# Reading a nanobody interface on a DUF4440 domain-containing protein

Target, a DUF4440 domain-containing protein from Micromonosporaceae: MPGAHTRHTMGGKRKESRRDSAMTISAASRPVSADDQASVLRFIQKITDSWNANEAEPLCEVYADDASILLPGAILKGRPTITEWMAAAFAGKWKGTHVLGHPLEYRYITDDVLLVVTHGGAYRPGATEVPVEHAIRGMWLFIRDDSEVGWTITAYANTPVFGTIELPETHLQ

Starting nanobody: QVQLVESGGGLVQVGGSLRLSCVVSGSVSTIYGMGWYRQAPGKRREMVADIFNNGIRFYAGSVKGRFTISRDNAKKTSYLQMNNVKPEDTGVYYCRLYSVLSYWGQGTQVTVSS

Computed backbone of the complex, before any changes:
């Protein structure tokens, strides 16, 4: 219904129904401040340090209690589940790995919600490059909070930089 | 003002070599890395190679083994050595600087001719 419009119910009285405010326009169009960009870089460094130590508990302190994470092969919801999953990964398939990441794009969704796209990947100590198949782009949704860093992650997903999803074959008939 | 100045672009024969350079000028805080992207006509700008402060490099699969990225920190310069070039390497090559902010150069044209 309504719309209120905002959407508002409707309703209609024209003066009252014309209020859909600045909520969407101002946040989406303005550049992200240098202070916020710098704080995100510090946040990414904390994540990198924890990963490079292969320590799931410190790493997972960055996530909100109800955070959602999409990784290849996994959908994880909530910090306890994320922490348990990452601890298992560091005992197995992630053991000994390092990561590198750097922002490509910053964008306000609202004054307190920041979307960041990153370029990065995983590598082993002593390597000179990230293998093509381990290069990723990450999408991060940051929520401003009262912590020392000033942010927490409510959502994260990544995708390989290179690769395709196979599509069904088409038939000529 | 931070400016990125590319040089070394031009015409090169298939199988040949070309070296691109990118110099950072102006006041920039911390340089975390430098990179090269390219854009062929009608296509998206795509990553070619990156090099970060810890020495880690990234390469697109299409250029690995043929292109080498390097940097000279004292000169604030990155280099892209392009060997054994192919027609599909034709495009505008853009330098990118990874700092607190991200900066782009104006681009330099590379044209691979048969």
């Amino acid at each position: 219904m309504p719309g209120a419009h905002t959407r508002h119910t409707m309703g209609g009285k024209r003066k009252e129904s014309r209020r859909d405010s600045a909520m969407t326009i101002s946040a989406a169009s303005r550049p992200v401040s240098a202070d916020d960009q710098a704080s995100v870089l510090r946040f990414i460094q904390k994540i990198t340090d924890s990963w490079n130590a292969n320590e799931a508990e410190p790493l997972c302190e960055v996530y909100a209690d109800d955070a959602s994470i999409l990784l290849p092969g996994a959908i994880l919801k909530g910090r306890p589940t994320i922490t348990e999953w990452m601890a298992a990964a560091f005992a197995g398939k992630w053991k000994g790995t390092h990561v590198l990441g750097h922002p490509l794009e910053y964008r306000y969704i609202t004054d307190d919600v920041l979307l960041v796209v990153t370029h990065g990947g995983a590598y082993r100590p002593g390597a000179t490059e990230v293998p093509v198949e381990h290069a990723i782009r990450g999408m991060w949704l940051f929520i401003r909070d009262d912590s020392e860093v000033g942010w927490t992650i409510t959502a994260y997903a990544n995708t390989p930089v290179f690769g395709t999803i196979e599509l069904p074959e088409t038939h000529l008939q | 003002q931070v400016q990125l100045v590319e040089s070394g672009g031009g015409l090169v024969q298939v199988g040949g070599s070309l070296r691109l350079s990118c110099v950072v000028s102006g006041s920039v805080s911390t340089i975390y890395g430098m990179g090269w992207y390219r854009q062929a006509p009608g296509k998206r700008r795509e990553m070619v190679a990156d090099i970060f402060n810890n020495g880690i490099r990234f390469y697109a699969g299409s250029v690995k083994g043929r292109f080498t990225i390097s940097r000279d920190n004292a000169k604030k310069t990155s280099y892209l050595q392009m060997n054994n070039v192919k027609p599909e390497d034709t495009g505008v090559y853009y330098c990118r600087l990874y700092s607190v902010l991200s900066y782009w150069g104006q681009g330099t044209q590379v044209t691979v001719s048969s």

The site spans a target helix around Leu41, strands carrying Leu100, His102 and His119, and a loop around Glu129. Numbering is sequential along each chain, not by an antibody scheme, and every swap is in the binder. All structures and binding outcomes here come from computation, not experiment.

## 1. I56F and L101V

Problem: Is this variant likely to gain or lose affinity relative to the starting design?

Solution: Likely to lose a great deal. Ile56 in CDR2 nestles against target Leu100, Tyr123, Thr128 and Glu129, while Leu101 in CDR3 only grazes target Gln37. The variant has no reliable modelled pose. A rigid ring may crowd position 56, though neither swap is tested alone.

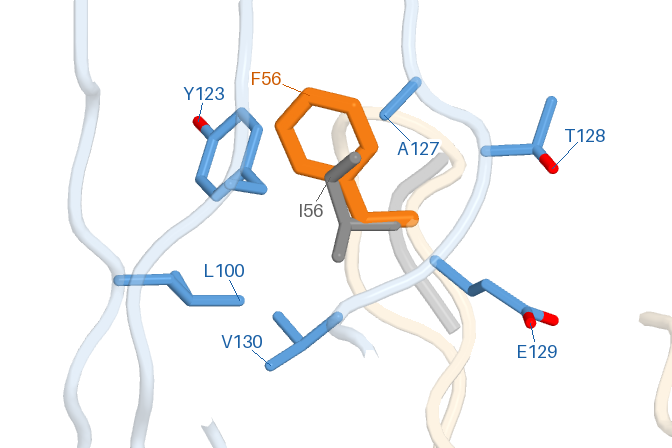
I56F overlaid on the earlier pose near target Leu100, Tyr123 and Thr128, with the old side chain gray, the new one orange and target residues blue. Only one of the repeated predictions is pictured each time, with dashes for its possible hydrogen bonds; the text goes by what most predictions agree on, which may be fewer bonds.

## 2. F52Y, N54R, Y98N and S99H

Problem: What are these swaps likely to do to binding?

Solution: Likely diminish it sharply. In CDR2, Phe52 rests on target Leu100, His102 and His119, and Asn54 hydrogen-bonds to target Tyr123. In CDR3, Tyr98 and the Ser99 backbone engage target His102. No dependable pose emerges, perhaps because so many contacts are disturbed together.

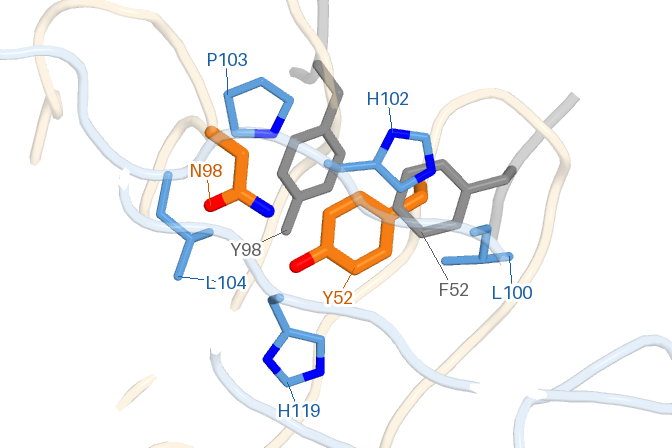
F52Y and Y98N beside target Leu100, His102 and Leu104.

## 3. F58Y and Y59D

Problem: Do these CDR2 swaps disrupt association with the target?

Solution: Yes, severe disruption is predicted. Phe58 lies against target Leu100, His119, Gly120 and Val130, and Tyr59 brushes target Glu129. The variant's placement is uncertain. Burying a hydroxyl or bringing an acid near that glutamate could each be costly.

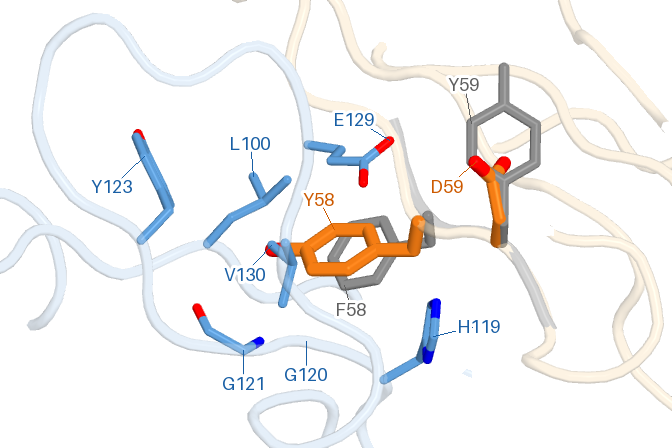
F58Y and Y59D overlaid on the earlier pose near target His119, Glu129 and Val130.

## 4. R57T, Y59H, S99G and L101G

Problem: Assess whether this variant is likely to gain or lose affinity.

Solution: Likely to gain substantially. Thr57 keeps Arg57's backbone pairing with target Thr128 and Val130, trading contact with Glu129 for another hydrogen bond to the Thr128 backbone. His59, like the tyrosine, touches only lightly. The backbone bond at position 99 moves from target His102 to Tyr106, and Gly101 forms one to target Gln37. Binder Asp50 also shifts from target His119 to His102.

Glycine's flexibility may let CDR3 settle closer, but no single swap can take the credit. All four carry forward in the best design so far.

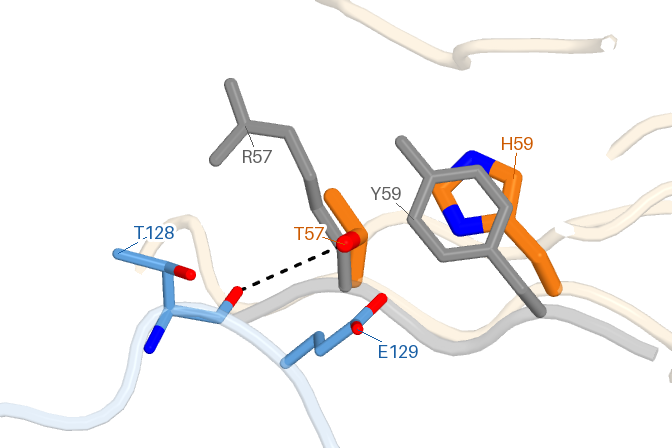
R57T and Y59H beside target Thr128 and Glu129.

## 5. Y32T and I56L

Problem: What is this pair likely to do to binding?

Solution: Likely enhance it. Thr32 in CDR1 keeps the tyrosine's contact with target Leu41. Leu56 retains the isoleucine's partners and also reaches target Ala127, suggesting that its different branching suits the loop, although the swaps are not separated. Both join the best design so far, from which the following variants are made.

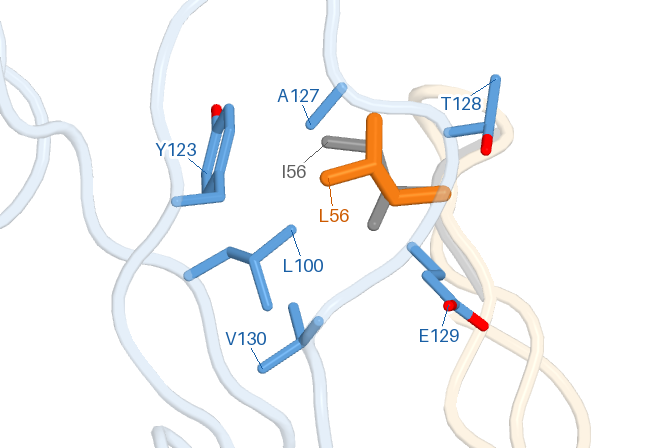
I56L among target Leu100, Tyr123, Ala127, Thr128 and Glu129.

## 6. R96F and G101S

Problem: Do these CDR3 swaps disrupt association?

Solution: Yes, association is predicted to weaken greatly. Arg96 leans on target Leu104 and hydrogen-bonds to its backbone, whereas Phe96 makes no lasting contact. Ser101 preserves the backbone bond to target Gln37, so losing the arginine's hydrogen-bond donor is the likelier cause.

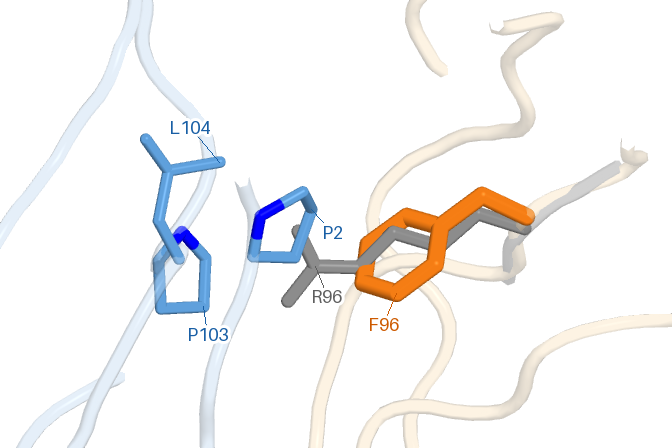
R96F near target Pro103 and Leu104.

## 7. T32F, T57R, F58T and G99S

Problem: Is this variant likely to gain or lose affinity?

Solution: Likely to lose heavily, with no trustworthy pose. Phenylalanine adds bulk beside target Leu41, and two swaps restore starting residues. Threonine is probably too small to replace Phe58, which now covers target His119, Val132 and Ala135, but the blame cannot be apportioned.

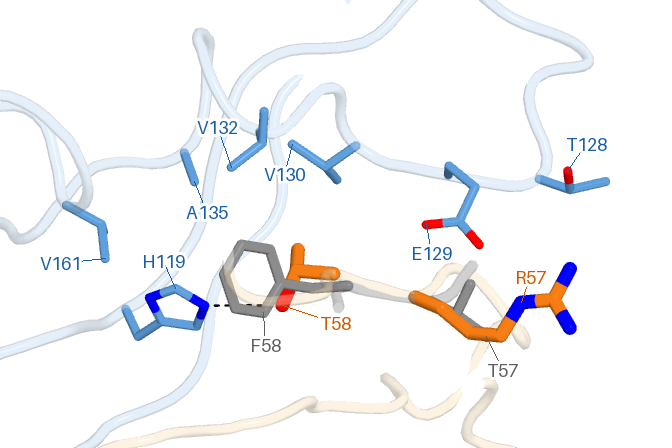
F58T and T57R near target His119, Glu129, Val132 and Ala135.

## 8. D50N, L56N, T57I and G101H

Problem: What is the likely effect on binding?

Solution: Likely a steep decline, and the complex cannot be modelled with confidence. Asn50 removes a charge beside target His102, Ile57 removes a hydroxyl at the target loop, and His101 adds bulk near target Gln37. Polar Asn56 may also be a poor substitute for leucine against target Leu100 and Tyr123.

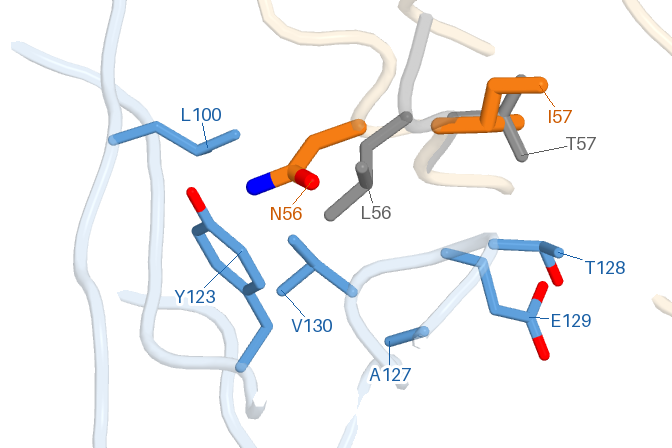
L56N and T57I overlaid on the earlier pose near target Leu100, Tyr123 and Thr128.

## 9. G33L, I51F, Y98S and G99F

Problem: Does this combination disrupt association?

Solution: Yes, the predicted loss is large, and no clear pose remains. Gly33 in CDR1 skims target His102, and Ile51 in CDR2 has no regular target partner, so enlarging them might strain the nanobody itself. Ser98 gives up the ring that covers target His102 and Leu104, while Phe99 may hinder the backbone's approach to target Tyr106.

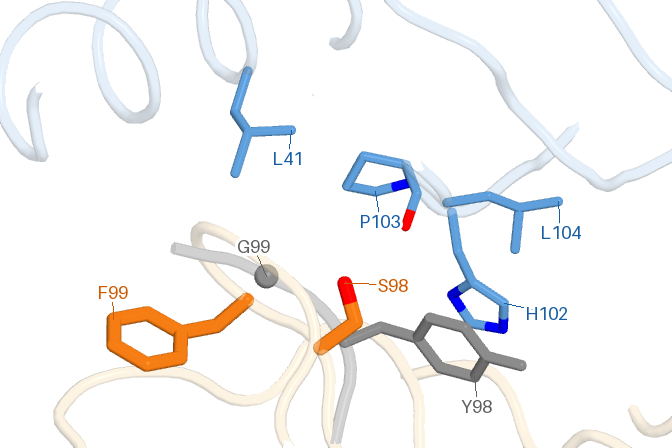
G99F and Y98S overlaid on the earlier pose near target Leu41, His102 and Leu104.

## 10. F52I and Y98F

Problem: Assess whether affinity is likely to rise or fall.

Solution: Likely to fall markedly. Phe98 keeps the tyrosine's contacts with target His102 and Leu104. Ile52 still meets target Leu100 and His102 but loses Gly101 and Gly120. A flat ring probably fits over these target glycines better than a branched chain, though the missing hydroxyl at position 98 may matter too.

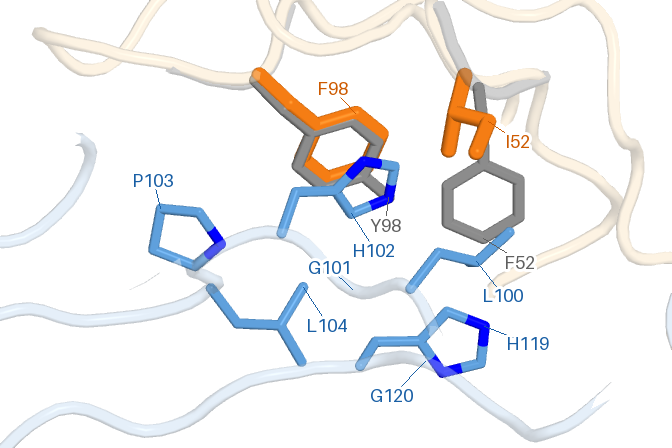
F52I and Y98F against target Leu100, Gly101, His102, Leu104 and Gly120.

## 11. D50K, L56V, F58W and G101A

Problem: What are these swaps likely to do to binding?

Solution: Likely reduce it drastically, with no settled pose. Lys50 reverses the charge beside target His102, Val56 shortens the reach toward target Ala127, and Trp58 and Ala101 add bulk near target His119 and Gln37, respectively. Any of these could contribute.

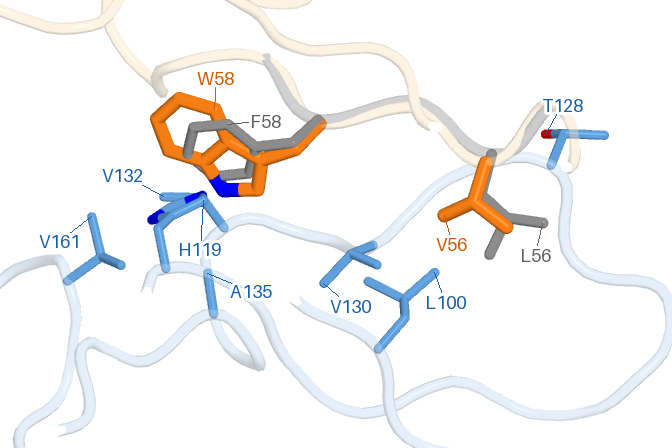
L56V and F58W overlaid on the earlier pose near target Leu100, His119 and Val132.

## 12. G33A, D50V, Y98N and G99S

Problem: Does this variant disrupt association?

Solution: Yes, a major loss is expected, and the pose is unresolved. Binder positions 33, 50 and 98 all border target His102. Adding a methyl, removing a charge and dropping a ring together may spoil the fit around that histidine.

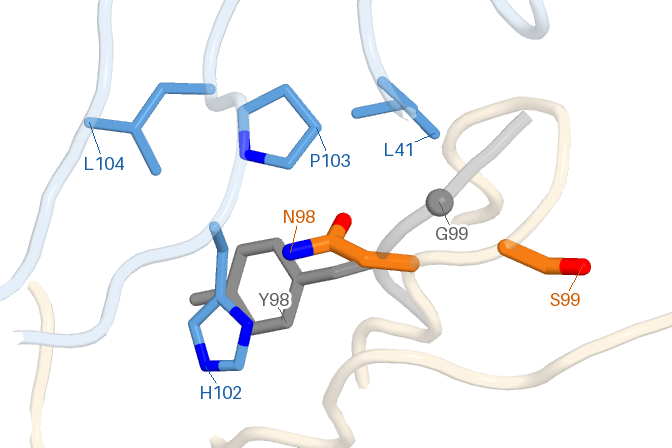
Y98N and G99S overlaid on the earlier pose near target His102 and Leu104.

## 13. Y98D and G99S

Problem: Is this variant likely to gain or lose affinity?

Solution: Likely to lose affinity. Asp98 still touches target His102 but no longer Leu104, and binder Arg96 also loses its packing against that leucine. Ser99 lacks the bond to target Tyr106 and only skims Gln37 and Leu41. New contacts from binder Asp50 and Phe52 to target His119 apparently do not compensate.

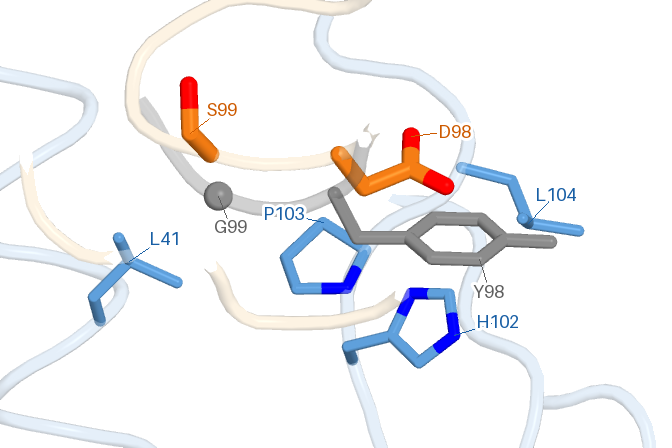
Y98D and G99S near target Leu41, His102 and Leu104.

## 14. L56M, T57H, Y98I and G99V

Problem: How is binding likely to respond?

Solution: It likely weakens greatly, and no credible pose is found. Met56 and His57 reshape the segment lying along target Thr128 to Val130. Ile98 and Val99 put branched side chains near target His102 and Tyr106, possibly stiffening CDR3, but no contacts are available to confirm this.

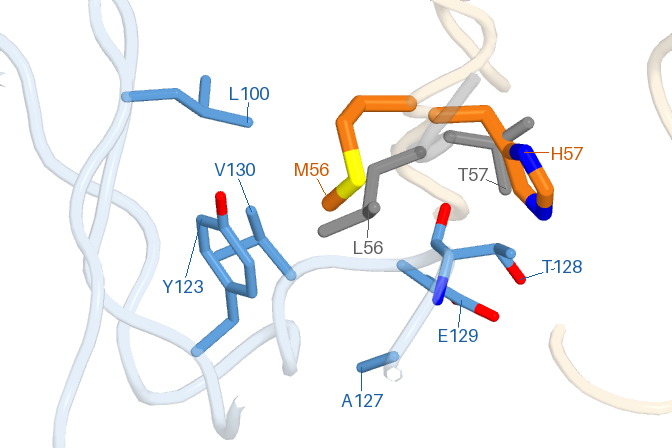
L56M and T57H beside target Tyr123, Thr128 and Val130.

## 15. F52L, T57Q, F58W and G99L

Problem: Do these swaps disrupt association?

Solution: Yes, strong disruption is predicted, without a reliable pose. Both CDR2 phenylalanines facing the target strands change shape, Gln57 lengthens a residue paired with the target loop, and Leu99 adds bulk near target Tyr106. Poor steric fit is plausible, but its source is unclear.

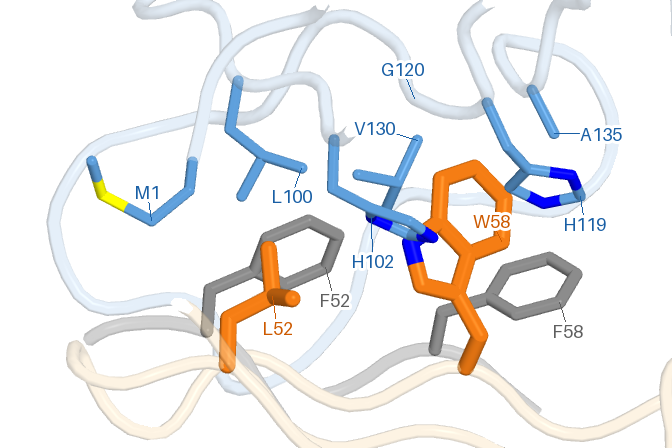
F58W and F52L near target Leu100, His102, His119 and Ala135.

## 16. F52M and G99N

Problem: Assess whether this variant is likely to gain or lose affinity.

Solution: Likely to lose considerably. Like isoleucine earlier, Met52 keeps target Leu100 and His102 but misses Gly101 and Gly120. Asn99 only brushes target Tyr106, and binder Asn54 loses its hydrogen bond to target Tyr123. The repeated pattern supports a ring at position 52, although neither replacement is tested alone.

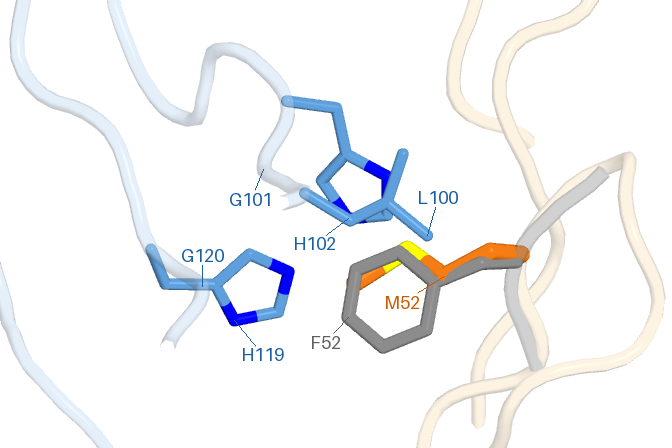
F52M against target Leu100, Gly101, His102 and Gly120.

## What this target wants from a binder

The best design overall is variant 5, carrying Y32T, I56L, R57T, Y59H, S99G and L101G. It has a confidently modelled interface and is predicted to bind far better than the start.

Final sequence: QVQLVESGGGLVQVGGSLRLSCVVSGSVSTITGMGWYRQAPGKRREMVADIFNNGLTFHAGSVKGRFTISRDNAKKTSYLQMNNVKPEDTGVYYCRLYGVGSYWGQGTQVTVSS

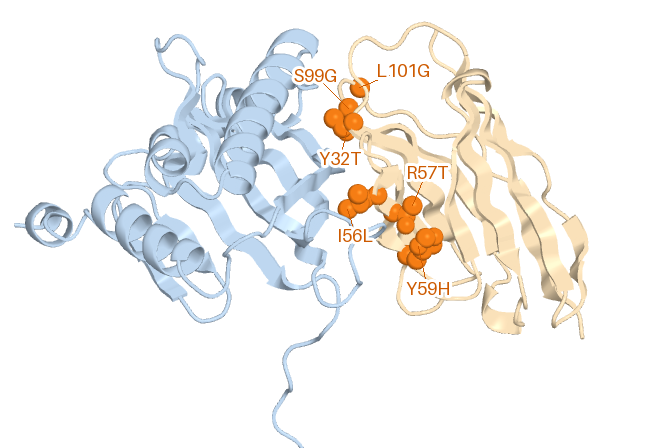
The final complex, with the target pale blue, the binder pale orange and side chains that differ from the start as orange spheres.

In CDR2, the predictions favor phenylalanines at 52 and 58 against the target strands, leucine at 56 reaching the target loop, and threonine at 57 with its backbone paired to that loop. Binder Asp50 meets target His102, Asn54 bonds to target Tyr123, and framework Lys64 forms a salt bridge with target Glu129.

In CDR3, they favor Arg96 as a donor to the target Leu104 backbone, Tyr98 over target His102 and Leu104, and glycines at 99 and 101, whose backbones reach target Tyr106 and Gln37. Modestly sized binder residues Thr32 and Val100 rest on the target helix.

The predictions argue against removing the rings at 52, 58 and 98, replacing Arg96 with a hydrophobic ring, or adding side chains at 99 and 101. Because every variant combines swaps, these preferences remain inferences.